Student: The target is acidic phospholipase A2 1 from Pseudonaja textilis: SLDDFSNLITCANRGSRSWLDYAHYGCFCGSGGSGTPVDDLDRCCQVHDNCFGDAEKLPACNYLFSGPYWNPYSYKCNEGEITCTDDNDECAAFICNCDRTAAICFAGATYNDENFMVTIKKKNICQ

The starting nanobody, numbered sequentially along its chain, is: QLQLVESGGGLVQAGGSMRLSCAASGSTGLILAGWHRQAPGKQRELVAAIFNGRTVYDDSVKGRFTISRDNTKNTVYLQMNSLKVEDTAVYYCARERSFFFGGIEYWGQGTQVTVSS

Modelled complex:
Amino acid sequence: SLDDFSNLITCANRGSRSWLDYAHYGCFCGSGGSGTPVDDLDRCCQVHDNCFGDAEKLPACNYLFSGPYWNPYSYKCNEGEITCTDDNDECAAFICNCDRTAAICFAGATYNDENFMVTIKKKNICQ
Amino acid sequence: QLQLVESGGGLVQAGGSMRLSCAASGSTGLILAGWHRQAPGKQRELVAAIFNGRTVYDDSVKGRFTISRDNTKNTVYLQMNSLKVEDTAVYYCARERSFFFGGIEYWGQGTQVTVSS
């Protein structure tokens, strides 16, 4: 779920940056996505979007009226290390791994303040 | 349904100041809020936006306009200083529908700002 993802982001960066900073960033971080990623952080978000696209193709995830962001999964955070636990069904396990990969990716990427809300500021940048 | 009501527009001389307000019905906590404007014959364009205490401005208004939010009143403000004739437009307040199904979905009816020389 979104709550789970926000906790994974906080886990991976050890609380150094609010997960809300990633809600409106570049062309791919947040709602929707098109064009070319503007930097490495935006590329993390593009990969995450594609991961959710793959989840939608899984038979176990066919009931996405609630969406991937509304389905909770089971995880642990230990000193910045994220583990998706064995308690997850196939869909939850897939989504947990999408979110884990993104959270780790975000923590390792440079955050460029000029790309915050760039789609609102420069509508055509994402084509 | 979320409803947005702008107030504070009117006529002002160049170099003057004006404050616009946008009151919202309902909860608006973490949702992106903004001000847009539309001059005659032009497309509606962003002026300023605020999300989680962070702000962005169109280059034409940086240093002159300030967006702010009062969460206790569900109100977003646009303080406009050093106004220029080219700031003349209908100003619209906007909010996104939800955090993840984003994009601007709610618009006020607009308030006219006219800057005379």
């Amino acid at each position: 779920s979104l709550d789970d993802f926000s906790n994974l982001i906080t886990c991976a960066n050890r609380g150094s940056r609010s997960w809300l900073d990633y809600a409106h960033y570049g062309c791919f971080c947040g709602s929707g996505g098109s064009g070319t990623p503007v930097d490495d952080l935006d590329r993390c978000c593009q990969v995450h979007d594609n991961c959710f696209g793959d989840a939608e193709k899984l038979p176990a995830c066919n009931y996405l009226f609630s969406g991937p962001y509304w389905n909770p999964y089971s995880y642990k955070c230990n000193e910045g290390e994220i583990t998706c636990t064995d308690d997850n069904d196939e869909c939850a396990a897939f989504i947990c791994n999408c979110d884990r990969t993104a959270a780790i990716c975000f923590a390792g990427a440079t955050y460029n303040d000029e790309n915050f809300m760039v789609t609102i500021k420069k509508k055509n940048i994402c084509q | 349904q979320l409803q947005l009501v702008e107030s504070g527009g009117g006529l002002v001389q160049a170099g003057g100041s004006m404050r616009l307000s946008c009151a919202a019905s309902g909860s608006t906590g973490l949702i992106l809020a903004g001000w847009h404007r539309q001059a005659p014959g032009k497309q509606r364009e962003l002026v300023a936006a605020i999300f989680n205490g962070r702000t962005v401005y169109d280059d034409s208004v940086k240093g002159r306009f300030t967006i702010s939010r009062d969460n206790t009143k569900n109100t977003v403000y646009l303080q406009m200083n050093s106004l220029k004739v080219e700031d003349t437009a209908v100003y619209y307040c906007a909010r996104e529908r939800s955090f993840f199904f984003g994009g601007i979905e709610y618009w006020g009816q607009g308030t006219q700002v006219t800057v005379s020389s």

Tutor: All structures and binding effects here come from computation, not measurement.

Student: What does Ala49→Phe/Phe100→Asp do to the nanobody in the first round?

Tutor: It ranks lower, so the parent sequence stays. Originally, binder Ala49 grazes target Met117 and Ile120, while Phe100 rests against target Leu2 and Tyr69. The variant cannot be placed reliably, so crowding at 49 and a charge in hydrophobic surroundings at 100 are only possible explanations.

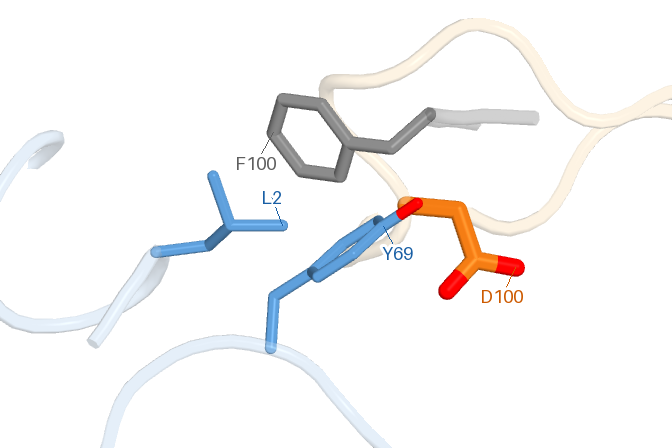
Phe100→Asp near target Leu2 and Tyr69, with the old side chain gray, the new one orange and target residues blue. In every panel, a dashed line is a polar contact in that particular model; some don't hold up in repeat predictions, and the text doesn't count them.

Student: What about Leu30→Gly/Phe101→Tyr?

Tutor: The pair is predicted to diminish binding and is dropped. It removes the side chain touching target Leu20 and adds a hydroxyl to the ring against target Trp70. No dependable pose emerges to show which matters.

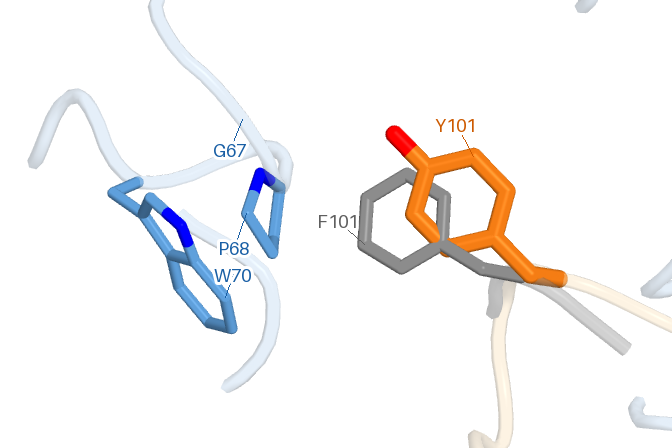
Phe101→Tyr with target Gly67, Pro68 and Trp70.

Student: And Phe100→Trp?

Tutor: It ranks about the same and is not adopted. The larger ring keeps target Leu2 and Tyr69, hydrogen-bonds to the latter, and also reaches Phe5, Trp19, Ala23 and Gly30. Binder Leu32 loses target Ile120. Here, extra contacts bring no clear advantage.

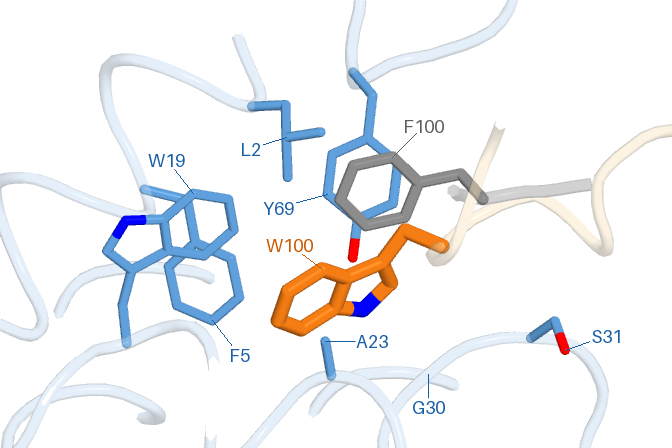
Phe100→Trp among target Leu2, Phe5, Trp19 and Tyr69.

Student: How does Phe51→Tyr/Phe100→Ile fare?

Tutor: It is inferior by the score and is set aside. Binder Phe51 sits among target Leu20, Ala23, His24, Phe116 and Met117, a largely nonpolar patch that may not suit a hydroxyl. Position 100 also loses its ring, however, and the new pose is too uncertain to interpret.

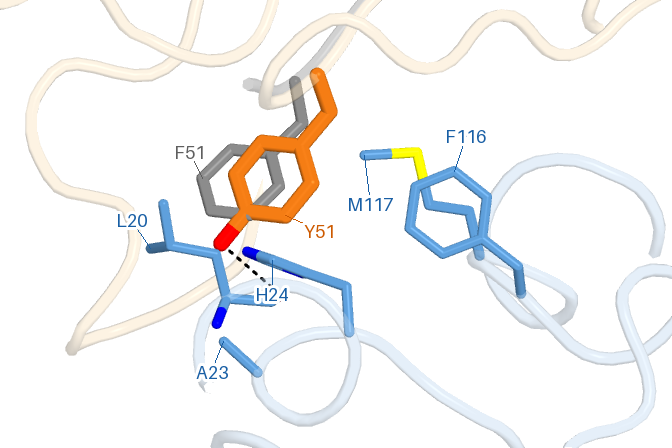
Phe51→Tyr with target Leu20, His24, Phe116 and Met117.

Student: What happens with Phe51→Leu/Phe101→Arg?

Tutor: This is predicted to boost binding and becomes the parent sequence. In CDR2, Leu51 keeps the old ring's partners except target Ala23. In CDR3, Arg101 gives up target Trp70 and only brushes Gly30, Gly32 and Asp49. Binder Ile31 now meets target Leu20, and binder Asn52 hydrogen-bonds to target Asp21. The smaller leucine may let its neighbors settle, but either substitution could be responsible.

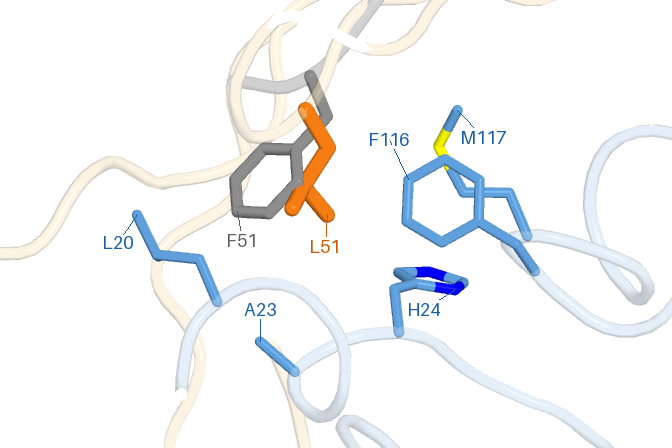
Phe51→Leu with target Leu20, Ala23, His24, Phe116 and Met117.

Student: And Ile31→Tyr/Phe100→Trp/Arg101→Met?

Tutor: That ranks lower, and none is kept. Trp100 reaches beyond target Phe5 to Leu2, Trp19 and Tyr69, and Met101 lies against target Tyr69 and Trp70. But Tyr31 retains only target Trp19, losing Leu20 and Ala23, the pose shifts, and binder Asn52 loses its bond to target Asp21. Those disruptions may outweigh the CDR3 gains.

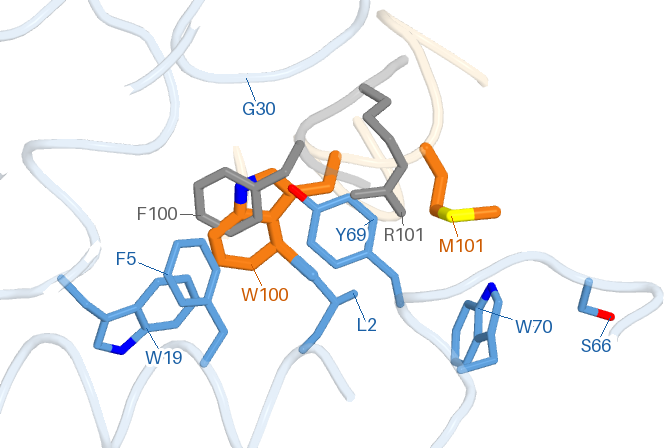
Phe100→Trp/Arg101→Met with target Leu2, Phe5, Trp19, Tyr69 and Trp70.

Student: What does Phe100→Trp do alone on this parent sequence?

Tutor: It ranks slightly higher and is carried forward. Where phenylalanine meets only target Phe5, tryptophan adds Cys29, Gly30 and Tyr69, and the backbones of binder Phe99 and target Ser31 form a hydrogen bond. The indole plausibly fills this pocket better. That suggests the previous round's loss involves the other substitutions.

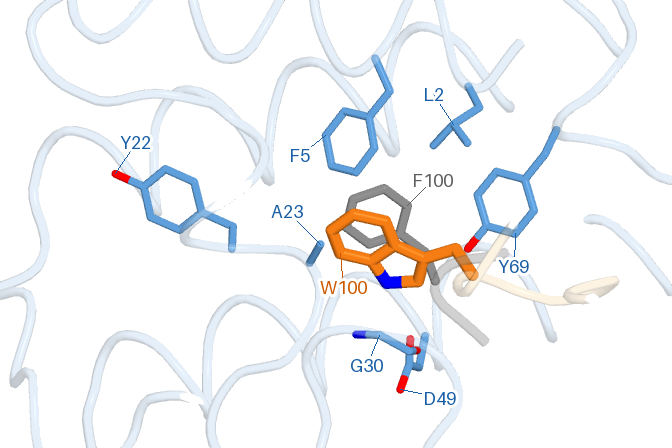
Phe100→Trp with target Phe5, Tyr22, Gly30 and Tyr69.

Student: How about Leu30→Ile/Arg97→Ser?

Tutor: It is probably inferior by the score, so the parent sequence stands. Neither position touches the target steadily, before or after. Binder Arg101 trades a salt bridge with target Glu56 for a hydrogen bond to His48, but the contacts offer no clear explanation.

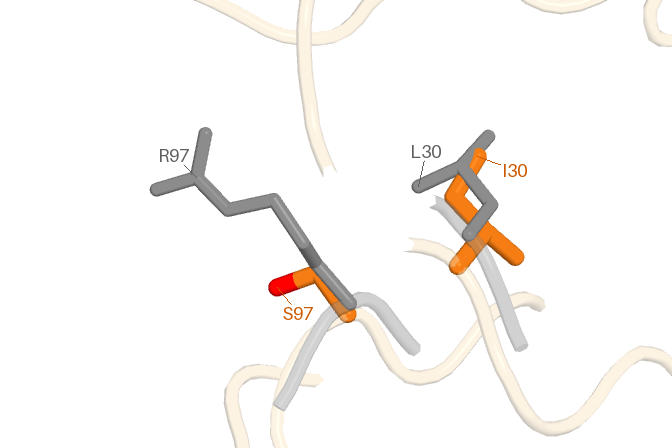
Leu30→Ile/Arg97→Ser, with no target residue near enough to draw.

Student: What follows from Phe99→Gly?

Tutor: The variant is predicted to bind more weakly and is discarded. Gly99 makes backbone hydrogen bonds with target Gly30 and Ser31, but has no side chain to cover target Trp19 and Ala23, and it may loosen the loop. Binder Arg54 also loses its salt bridge to target Asp21.

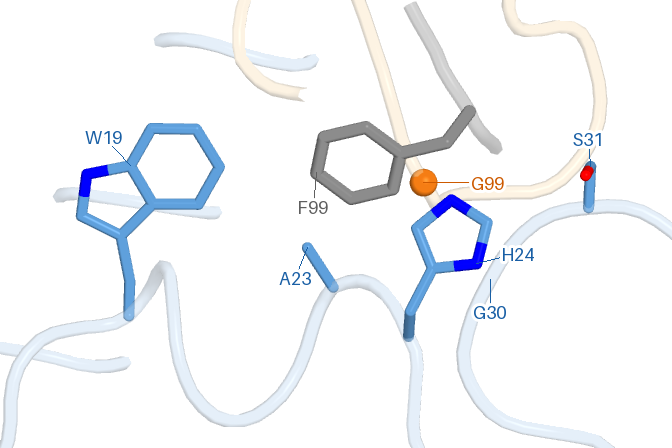
Phe99→Gly with target Trp19, Ala23, Gly30 and Ser31.

Student: And Ile31→Tyr/Trp100→Gly?

Tutor: It ranks lower, leaving the parent sequence unchanged. Tyr31 adds target Trp19 to its Leu20 contact, but Gly100 merely skims target Gly30 and Ser31, abandoning Phe5, Cys29 and Tyr69. Emptying that pocket is a likely cost, though this round does not isolate it.

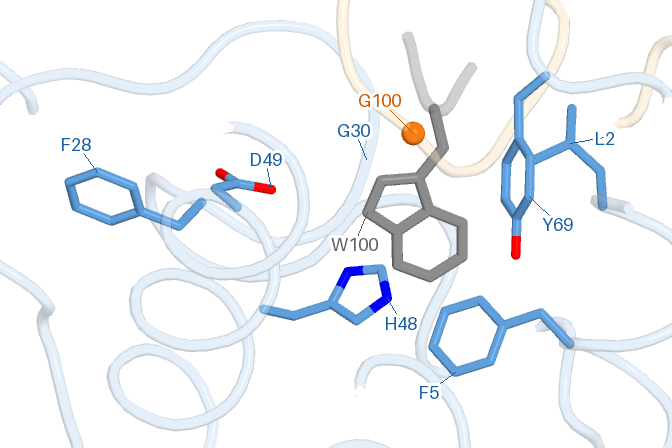
Trp100→Gly with target Leu2, Phe5, Gly30 and Tyr69.

Student: What comes of Gly29→Ser/Phe99→Pro?

Tutor: The pair is predicted to boost binding slightly, and both are kept. Ser29 has no lasting target contact. Pro99 preserves the contacts with target Trp19 and Ala23 and the backbone bond to Ser31, so an aromatic ring seems unnecessary here. Binder Trp100 gains target Ile9 and Trp19, plus a hydrogen bond to Ser6. Proline's restricted backbone may help position it.

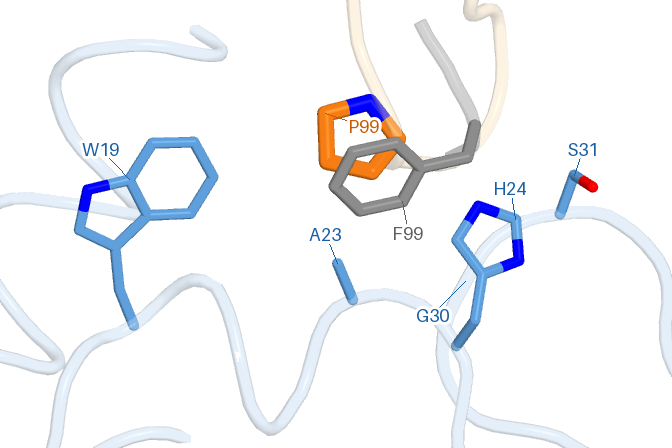
Phe99→Pro with target Trp19, Ala23 and Ser31.

Student: What about Glu96→Gln/Pro99→Met/Ile104→Lys?

Tutor: That ranks far lower and is rejected. Gln96 loses glutamate's hydrogen bond to target His24, Met99 exchanges target Trp19 for His24, and Lys104 loses a faint touch on target Pro68. Binder Leu32 and Leu51 also leave His24. Disturbance around that histidine may matter, but the blame cannot be divided.

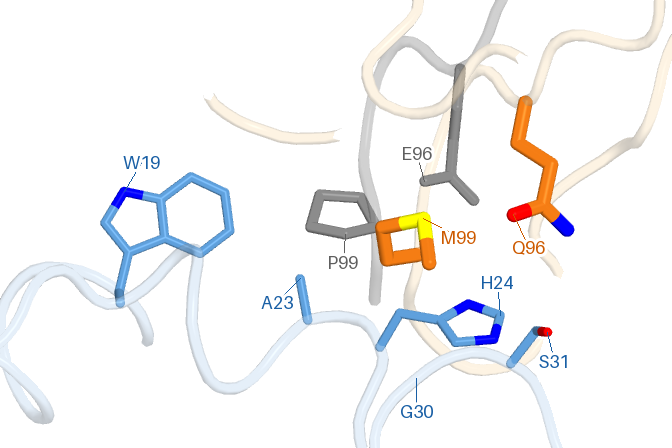
Glu96→Gln/Pro99→Met with target Trp19, Ala23, His24 and Ser31.

Student: How does Thr28→Ile/Ile31→Tyr/Val56→Ala do?

Tutor: It is superior by the score and becomes the parent sequence. Ile28 makes no steady contact, and Tyr31 lets go of target Trp19 and Leu20. Ala56 keeps target Phe116 and Met117 but loses Ile120. Meanwhile, binder Arg54 settles against target Asp21 and Tyr111, though without its hydrogen bond to the latter, and binder Trp100 gains a backbone bond with target Ser31. The benefit may therefore be indirect.

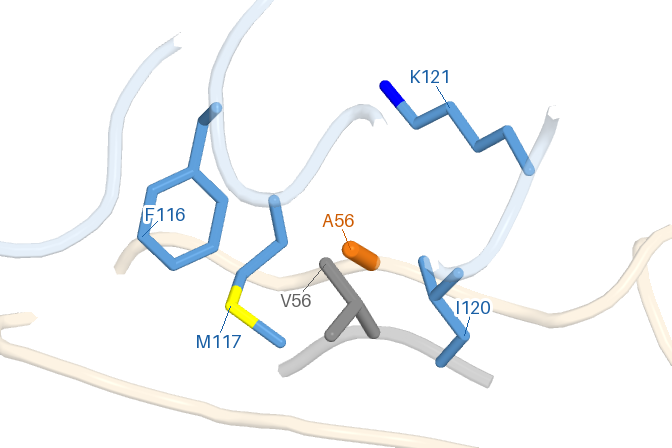
Val56→Ala with target Phe116, Met117 and Ile120.

Student: And Gly102→Leu?

Tutor: This substitution is predicted to diminish binding, so glycine stays. Leucine presses on target Ser31, which glycine hardly reaches, but binder Trp100 loses its backbone bond to that serine, and binder Asn52 its bond to target Asp21. The loop may need glycine's small size or flexibility.

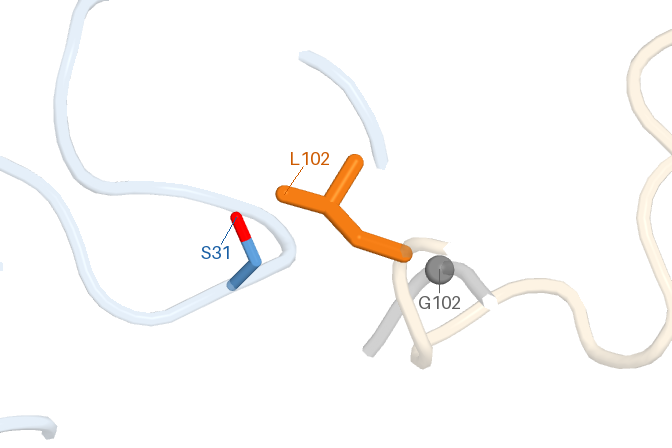
Gly102→Leu beside target Ser31.

Student: What does Ala56→Phe do?

Tutor: It is far inferior by the score, and alanine remains. The ring meets target Ile120 and Lys121 instead of Phe116 and Met117. Binder Leu32 loses target Met117, and framework Leu46 loses target Ile120. Apparently there is too little room for a ring where alanine sits.

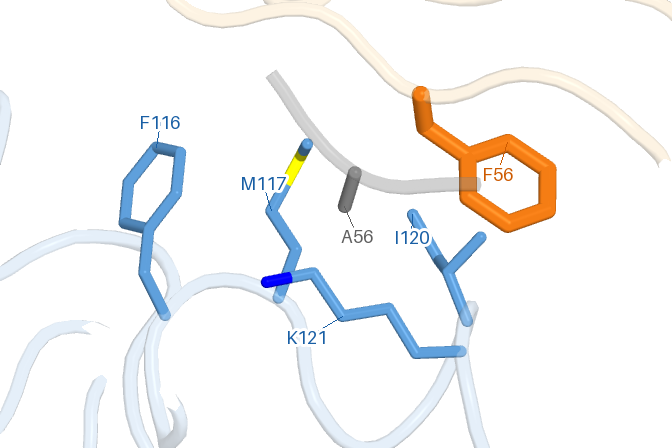
Ala56→Phe with target Phe116, Met117, Ile120 and Lys121.

Student: How about Arg54→Trp/Arg101→Leu?

Tutor: The result is predicted to bind far more weakly, and both arginines stay. Binder Arg54 forms salt bridges with target Asp21 and Asp113, which tryptophan cannot replace. In a shifted pose, Trp54 lies against target Phe116, Met117, Ile120 and Lys121, while Leu101 adds target Leu2 and Trp70 to Tyr69. The added hydrophobic contact seems a poor exchange for the charge pairing.

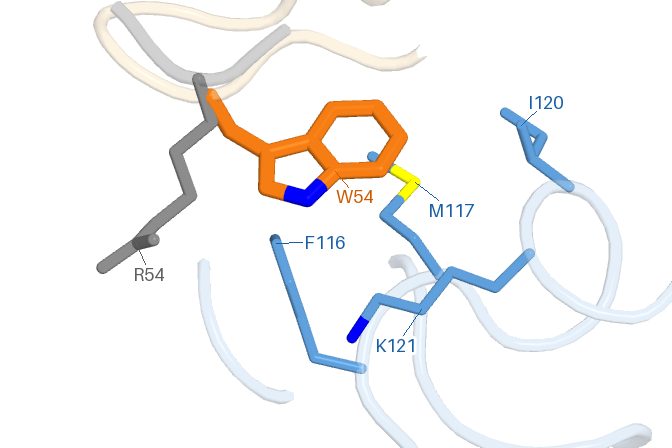
Arg54→Trp with target Phe116, Met117, Ile120 and Lys121, the old binder overlaid on the new pose.

Student: And Arg54→Lys/Tyr57→Ala/Trp100→Tyr?

Tutor: It ranks far lower and is not retained. Lys54 keeps the bridge to target Asp21 but loses Asp113 and Tyr111, perhaps because it lacks arginine's broad, flat tip. Tyr100 stays in the pocket and gains target Cys29 and Tyr69, yet loses Ile9, Trp19, Tyr22, Ala23 and Phe106. Position 57 is peripheral with either side chain. Similar chemistry evidently need not preserve contacts, although the individual costs are unknown.

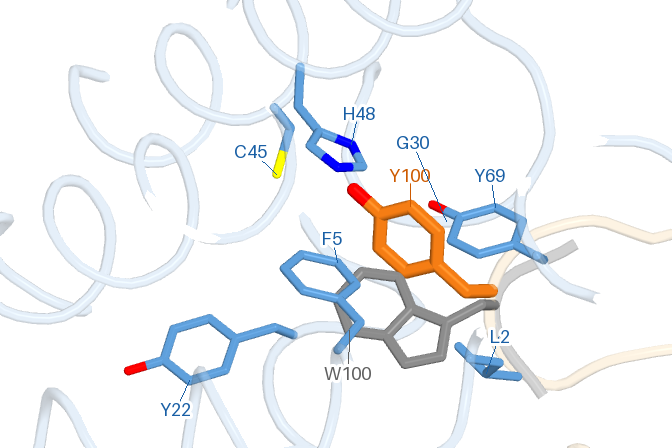
Trp100→Tyr with target Leu2, Phe5, Tyr22, Gly30 and Tyr69.

Student: What happens with Leu51→Phe?

Tutor: The reversal is predicted to diminish binding, so leucine is kept. Phenylalanine adds target Ala23, His24 and Met117 to Leu20 and Phe116, but binder Leu32 loses Met117, and binder Arg54 sits less snugly against target Asp21. The ring may gain its contacts at its neighbors' expense.

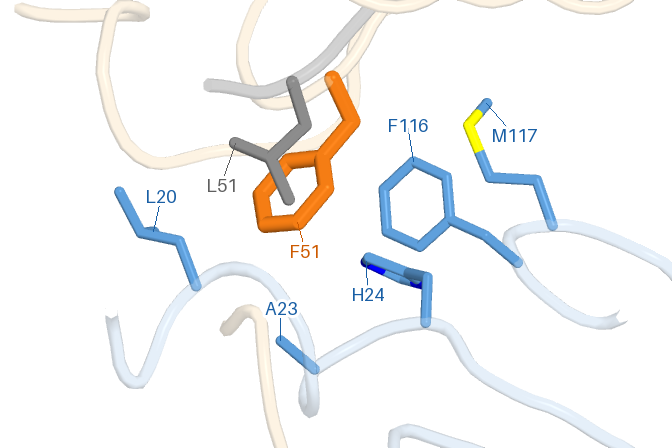
Leu51→Phe with target Leu20, Ala23, His24, Phe116 and Met117.

Student: And Leu30→Ile/Arg97→Ser/Glu105→Val?

Tutor: This variant is predicted to bind more tightly, and all three are adopted. Ile30 firms up a marginal contact with target Leu20, while positions 97 and 105 have no steady target partner before or after. Binder Ala49 gains target Met117, and binder Arg54 hydrogen-bonds to target Tyr111. The first two substitutions probably rank lower on an earlier parent sequence, so either Val105 or the changed background could make the difference.

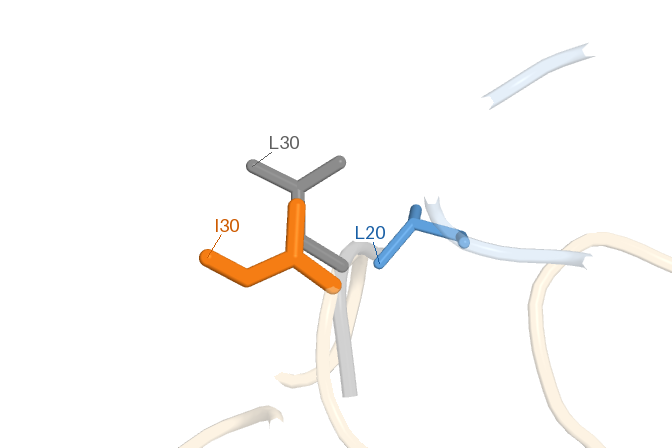
Leu30→Ile beside target Leu20.

Student: Which design ranks highest overall?

Tutor: That one, which ranks far higher than the start and has a confidently predicted interface: QLQLVESGGGLVQAGGSMRLSCAASGSISIYLAGWHRQAPGKQRELVAAILNGRTAYDDSVKGRFTISRDNTKNTVYLQMNSLKVEDTAVYYCARESSPWRGGIVYWGQGTQVTVSS

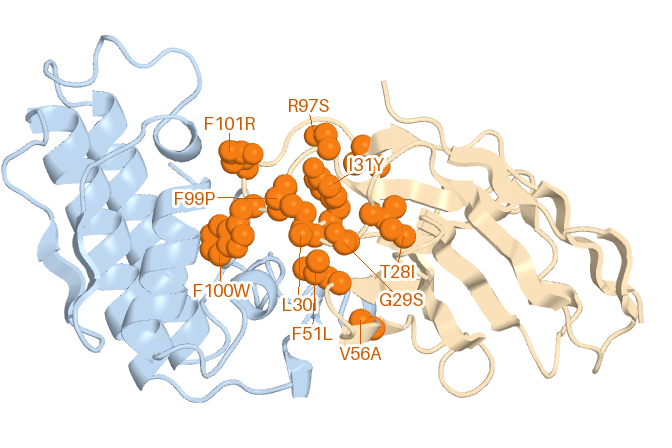
The final complex, with the target pale blue, the binder pale orange and side chains that differ from the start as orange spheres.

Student: So what does this target want from a binder?

Tutor: In CDR3, the predictions favor tryptophan at 100, filling the pocket lined by target Leu2, Phe5, Trp19, Tyr22 and Tyr69, though its edge over phenylalanine is slight and depends on context. Around it, they favor proline or phenylalanine at 99 against target Trp19, glycine at 102, a backbone bond to target Ser31, and glutamate at 96 to pair with target His24.

In CDR2, they favor arginine at 54, bridging target Asp21 and Asp113, and modest nonpolar side chains facing the patch around target Phe116 and Met117: leucine at 51 and alanine at 56. Binder Ile30, Leu32 and Leu46 extend that hydrophobic cover to target Leu20, Met117 and Ile120.

Single substitutions argue against phenylalanine at 51 or 56, leucine at 102 and glycine at 99. Combined ones suggest, less directly, leaving binder Arg54, Glu96 and Trp100 in place. Overall, the predictions favor bulk in the pocket and restraint where it would displace neighboring contacts.